Scientist: A glutamate in one target loop sits among the binder's arginines and a serine. Which proteins are we looking at?

Colleague: The target is the GTP cyclohydrolase 1 type 2 homolog from Chlamydia muridarum, and its partner is a 67-residue minibinder. Every structure and outcome here is computed rather than measured.

Scientist: The target sequence is: MNVADLLHVLNELLYPELFNDYGPNGLQVGDAQAPVRKIAVAVTADLATIEKAIACESNVLLVHHGLFWKGMPYPITGMLYQRMQRLIENNIQLIAYHLPLDAHPEVGNNWKVAKDLGWERLESFGSTKPSLGVKGVFPEIGIHDFVSQLSSYYQAPVLAKALGGKESISSAALISGGAYKEISEAKSQEVDCFITGNFDEPAWSLAHELAINFLAFGHTATEKVGPKALTQYLKQVGCDSVVFLDTENPF

The starting binder, our current lead, is: MTEAERELREQLERVKDSIRFRQDYLRDNPDAPDILKHRTLFLSDGRRFRLTVEITRDGSRGRLEEL

Computed backbone of the complex, before any changes:
Amino acid sequence: MNVADLLHVLNELLYPELFNDYGPNGLQVGDAQAPVRKIAVAVTADLATIEKAIACESNVLLVHHGLFWKGMPYPITGMLYQRMQRLIENNIQLIAYHLPLDAHPEVGNNWKVAKDLGWERLESFGSTKPSLGVKGVFPEIGIHDFVSQLSSYYQAPVLAKALGGKESISSAALISGGAYKEISEAKSQEVDCFITGNFDEPAWSLAHELAINFLAFGHTATEKVGPKALTQYLKQVGCDSVVFLDTENPF
Amino acid sequence: MTEAERELREQLERVKDSIRFRQDYLRDNPDAPDILKHRTLFLSDGRRFRLTVEITRDGSRGRLEEL
Repeated sequence: MNVADLLHVLNELLYPELFNDYGPNGLQVGDAQAPVRKIAVAVTADLATIEKAIACESNVLLVHHGLFWKGMPYPITGMLYQRMQRLIENNIQLIAYHLPLDAHPEVGNNWKVAKDLGWERLESFGSTKPSLGVKGVFPEIGIHDFVSQLSSYYQAPVLAKALGGKESISSAALISGGAYKEISEAKSQEVDCFITGNFDEPAWSLAHELAINFLAFGHTATEKVGPKALTQYLKQVGCDSVVFLDTENPF
Repeated sequence: MTEAERELREQLERVKDSIRFRQDYLRDNPDAPDILKHRTLFLSDGRRFRLTVEITRDGSRGRLEEL
């Protein structure tokens, strides 16, 4: 299997053509003809993650957050230069899938959570097209027990909560990462709780004034779900050596 | 049903939500063309199958062939 073959497998699964993304999906740094020997999968292609990929002798690094985003300057300097230098010097092929891995109903950052937790009547949720998140229903649970359930799932503490809604809930909407502003859409869809990764000062007043519960579990923690699921998927499709590289990033 | 047949059924069931996601996309985007989706399914015994699905806003039609 070479990188082109791996990209074909990933594109069949993730179908990036449906998305008007903020950076390129697929191969970002490397050669499509390079052999695939060992795949490291991670949230972000930061320098610490690249060094872990080098240390475990991976020659493919597959990430949710790549190196290139719309509006970046053309000159390759600073942190971008350091990241690219380490990848190229060590013959590591960098592959990224952004919005497709958020939205995906089997392995995505949002639907995977809902399915693992046993939510029912699942639907896509969010204001973007295609929608990135998920909503669903579940047996009534106290909001504090729900926070504990999610914290156990993500293996991370809740970072912020604004409990403006009901004490007992039976529905939620989830968008991983940086979607705190979608709380208004969650209220319009009449879910009891909105979950995302990030927050800012306005989320407090929005949750209380809209009378909805808001939970933020970290941009990183909520976006490990897709990469971990993708690691398992690649093993199922016959990739012999695939490893997930974790991060200490608490945000 | 054999272990291989059970494994294939489970993979096909997981694909159904991906098909529905694309149908919902087409309904939300009336100018978008119909979708022809390919998916390679890999069994633990080494067999491979090509799933081909024609997806429209009104339905889908699938074909499965062993590679």

What happens in the trial of F42Q?

Colleague: It ranks worse. Binder Phe42, on the first strand, rests against target Val237, whereas the glutamine variant has no reliable pose. A polar amide probably suits that hydrophobic spot poorly.

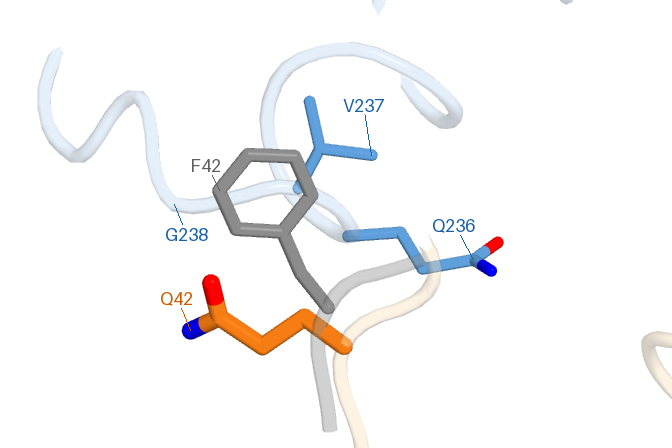
F42Q, with the old side chain in gray, the new in orange, and target Gln236, Val237 and Gly238 in blue. In every panel, a dashed line is a polar contact in that particular model; only those that persist from model to model count as bonds in the text.

Scientist: And R14V, in the first helix?

Colleague: Predicted affinity falls sharply. Binder Arg14 lies against that loop glutamate, target Glu106. The variant cannot be placed confidently, perhaps because valine lacks arginine's reach and positive charge.

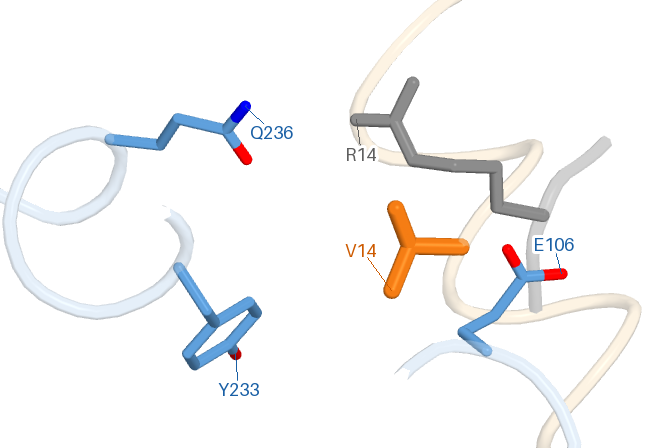
R14V beside target Glu106, Tyr233 and Gln236.

Scientist: What does Y25L do?

Colleague: It is expected to reduce affinity. Tyr25, further along the binder helix, covers target Leu18 and Pro130. With leucine the pose is uncertain, suggesting that hydrophobicity alone cannot replace the broad ring.

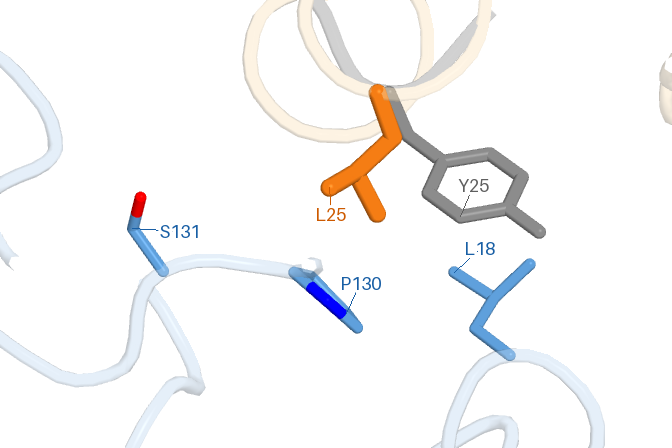
Y25L overlaid on the earlier design's pose, with target Leu18, Pro130 and Ser131.

Scientist: How does V15P fare?

Colleague: It ranks far worse. Binder Val15 only grazes target Glu106, yet the proline variant has no dependable pose. Proline lacks a backbone amide hydrogen and probably disrupts the helix.

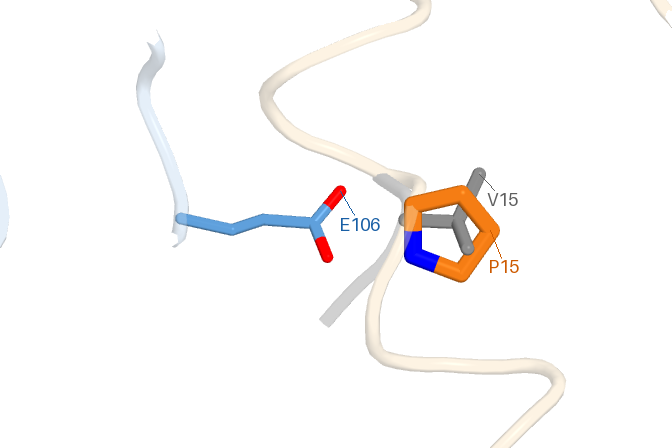
V15P near target Glu106.

Scientist: What about D17G?

Colleague: Predicted affinity drops steeply. Binder Asp17 touches target Pro105 and forms a salt bridge with target Lys115. Glycine removes the charge and may loosen the helix, and no convincing complex emerges.

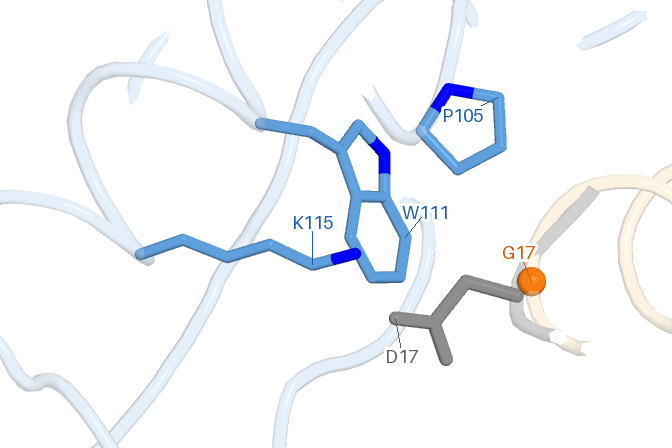
D17G with target Pro105, Trp111 and Lys115.

Scientist: And R39W, on the first strand?

Colleague: A large loss of affinity is expected. Binder Arg39 makes a salt bridge to target Glu106 and a hydrogen bond to target Tyr233. Tryptophan's placement is unresolved, but a neutral ring cannot supply that charge pairing.

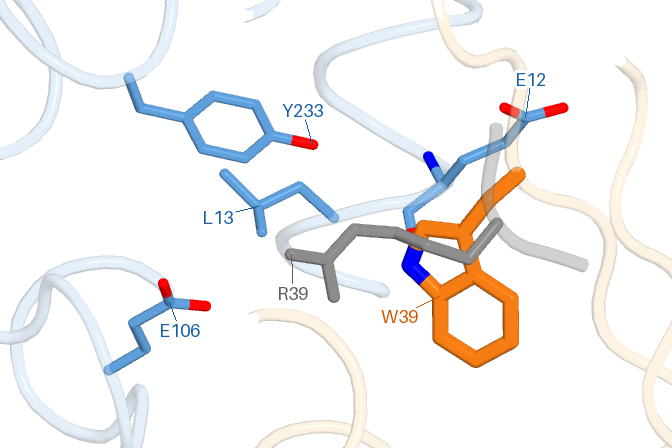
R39W among target Glu12, Leu13, Glu106 and Tyr233.

Scientist: Where does S18Y rank?

Colleague: Far below the current lead. Ser18, in the binder helix, hydrogen-bonds to target Glu106. Tyrosine may be too bulky there, though the variant offers no trustworthy pose to check.

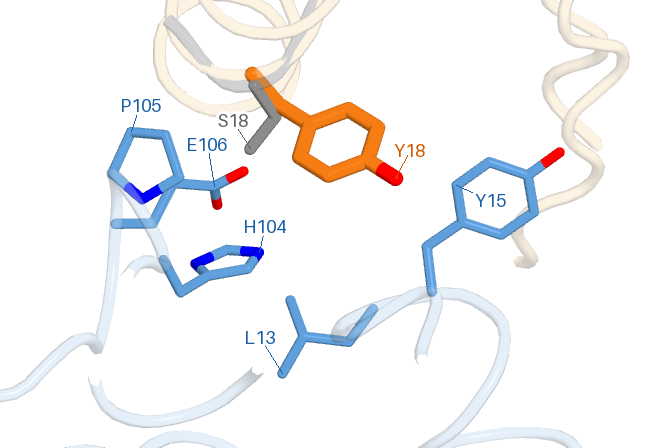
S18Y overlaid on the earlier design's pose, near target Tyr15, His104, Pro105 and Glu106.

Scientist: What comes of I35E?

Colleague: Predicted affinity falls. Ile35, on the binder's first strand, leans on target Tyr15. Glutamate leaves the docking uncertain, plausibly because it puts a charge where a nonpolar surface meets the ring.

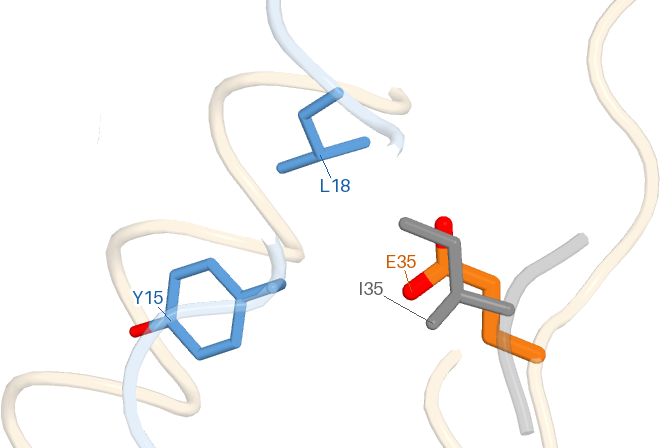
I35E beside target Tyr15 and Leu18.

Scientist: How about Y25E?

Colleague: It ranks much worse. No reliable pose replaces the binder ring's packing against target Leu18 and Pro130. Those nonpolar residues probably tolerate a carboxylate even less than they do leucine.

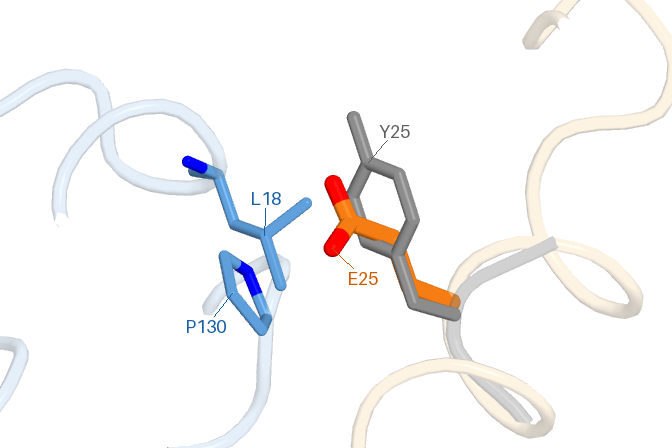
Y25E overlaid on the earlier design's pose, with target Leu18 and Pro130.

Scientist: And Y25P?

Colleague: This edit is expected to reduce affinity greatly. The pose is again unsettled. Proline removes the ring that meets target Leu18 and Pro130, and may also distort the binder helix.

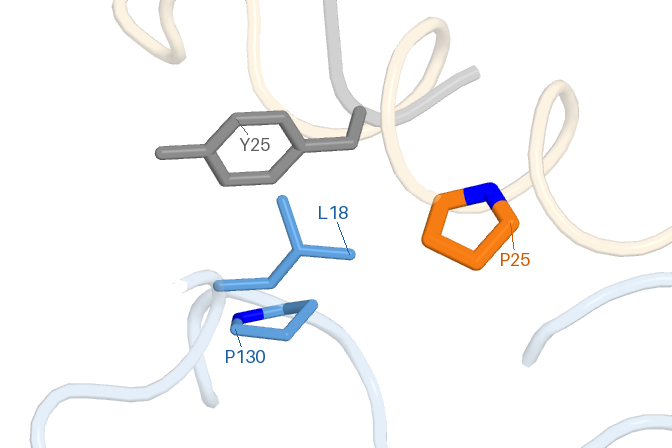
Y25P with target Leu18 and Pro130.

Scientist: What does K37Y do?

Colleague: Predicted affinity rises, and this becomes the current lead. On the binder's first strand, lysine and tyrosine alike only brush target Glu12, while binder Arg39 loses its hydrogen bond to target Tyr233. The contacts don't explain the gain.

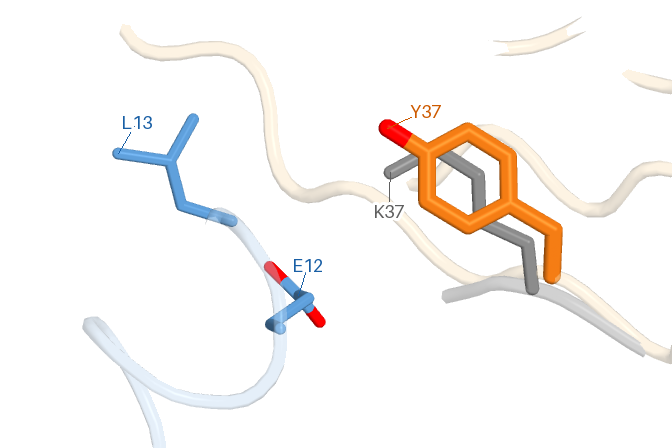
K37Y near target Glu12 and Leu13.

Scientist: How does R39F compare?

Colleague: It ranks worse than the current lead. Phenylalanine nestles against target Leu13, Glu106 and Tyr233 but gives up the Glu106 salt bridge. Among other shifts, binder Arg14 and Ser18 lose their contacts with that glutamate, and binder Asp17 brings a like charge close to it. Together with R39W, this suggests the positive charge matters more than added packing.

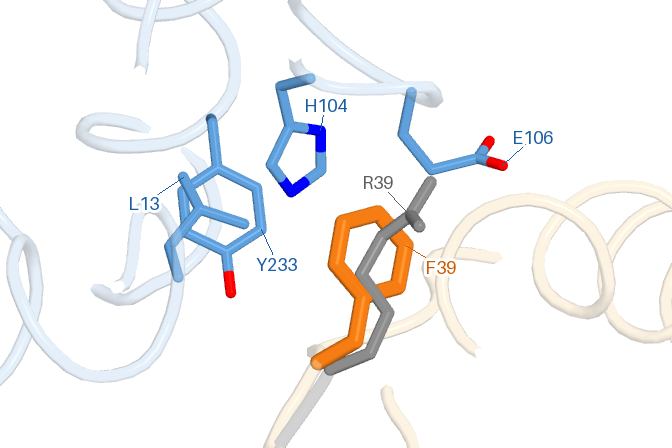
R39F, with the old binder overlaid on the new pose, among target Leu13, His104, Glu106 and Tyr233.

Scientist: And F42M?

Colleague: Predicted affinity declines. Methionine still meets target Val237, and binder Arg39 regains its hydrogen bond to target Tyr233. Since glutamine also loses, the spot seems to prefer a rigid ring to a flexible chain.

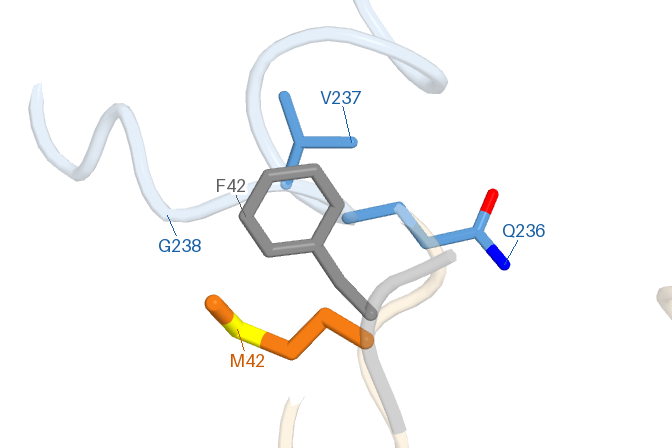
F42M beside target Gln236, Val237 and Gly238.

Scientist: What happens with V15T?

Colleague: It ranks better and joins K37Y in the current lead. Threonine, like valine, hardly reaches target Glu106, but a salt bridge appears between binder Asp28 and target Lys129. The benefit may therefore be indirect.

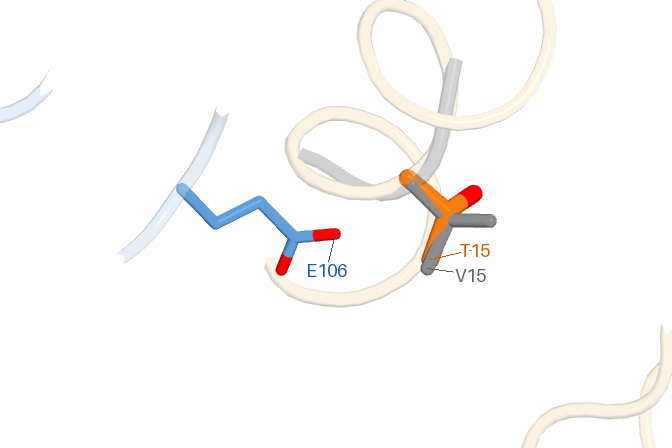
V15T near target Glu106.

Scientist: What about I55V, on the second strand?

Colleague: The ranking is essentially unchanged, so the edit isn't kept. Neither side chain makes lasting contact with the target, which may be why trimming one carbon matters little.

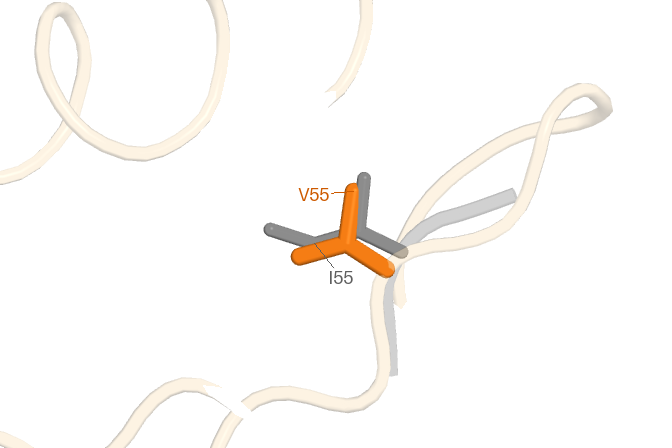
I55V, with no target residue close enough to draw.

Scientist: How does D17L fare?

Colleague: Predicted affinity falls a long way. In the current lead, binder Asp17 touches target Pro105 and Trp111 and pairs with target Lys115. Leucine lies against Pro105 and Lys115 without the salt bridge, though binder Leu36 gains a backbone hydrogen bond to target Tyr15. As with glycine, the missing negative charge is the likely cost.

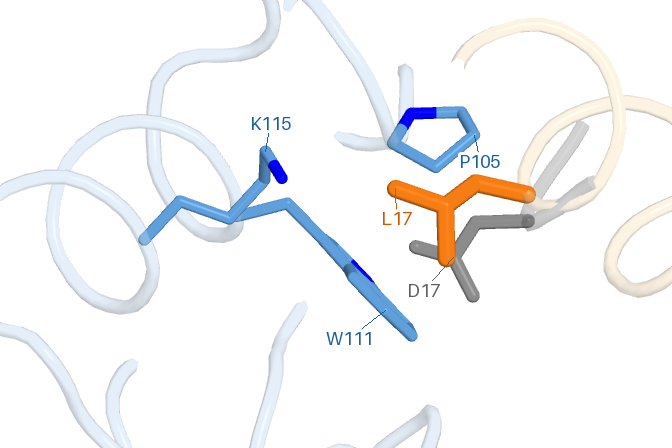
D17L with target Pro105, Trp111 and Lys115.

Scientist: And R22L, in the first helix?

Colleague: It is expected to enhance affinity and is carried forward. Binder Arg22 contacts target Tyr15, whereas leucine reaches both Tyr15 and Leu18, probably a better match for that hydrophobic patch. Binder Arg14 also gains a hydrogen bond to target Gln236, while binder Asp17, Phe21 and Asp28 lose packing against target Trp111, Leu18 and Lys129, respectively.

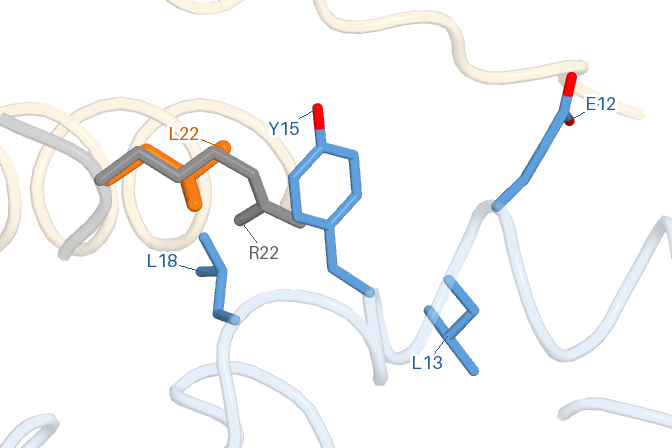
R22L among target Glu12, Leu13, Tyr15 and Leu18.

Scientist: What does Y37W do?

Colleague: Predicted affinity holds about level, so binder Tyr37 stays. Tyrosine skims target Glu12, while tryptophan settles against target Tyr15, a new contact with no evident benefit.

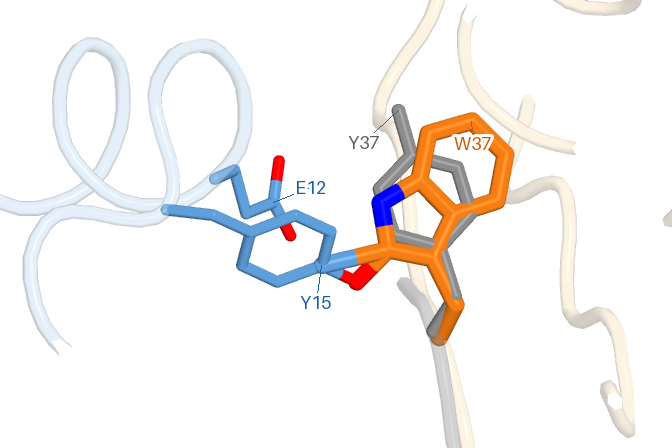
Y37W near target Glu12 and Tyr15.

Scientist: Which design ranks best overall?

Colleague: V15T+R22L+K37Y, which ranks far better than the start and has a confidently predicted interface. Its sequence is: MTEAERELREQLERTKDSIRFLQDYLRDNPDAPDILYHRTLFLSDGRRFRLTVEITRDGSRGRLEEL

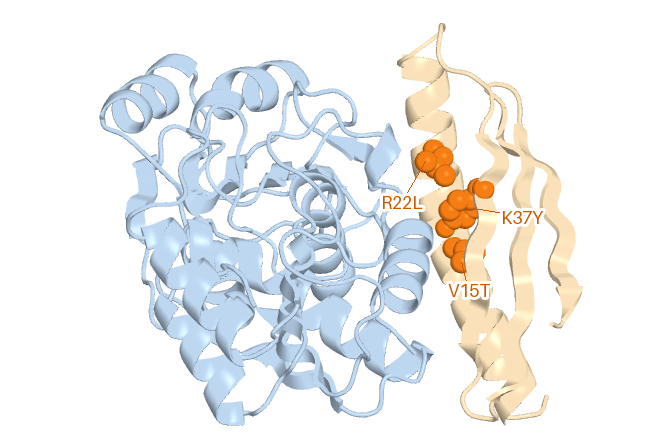
The final complex, with the target pale blue, the binder pale orange and the side chains of V15T+R22L+K37Y as orange spheres.

Scientist: So what does this target want from a binder?

Colleague: The predictions favor complementary polar groups around target Glu106: arginines at binder positions 14 and 39, and a small hydrogen-bonding residue at 18. They also favor an acid at binder position 17, facing target Lys115.

For the nonpolar surfaces, they favor rings at binder positions 25, against target Leu18 and Pro130, and 42, against target Val237, with aliphatic binder Leu22 and Ile35 around target Tyr15. Binder Phe21 covers target Phe19, Ala103, Pro105 and Pro130, and binder Thr40 and Arg50 engage target Glu12, though no trial tests those positions. Threonine at binder position 15 and an aromatic at 37 are preferred for less clear reasons.

The predictions argue against proline in the interface helix, bulk at position 18, acids against the hydrophobic patches, and trading the salt bridges of binder Asp17 or Arg39 for hydrophobic contact.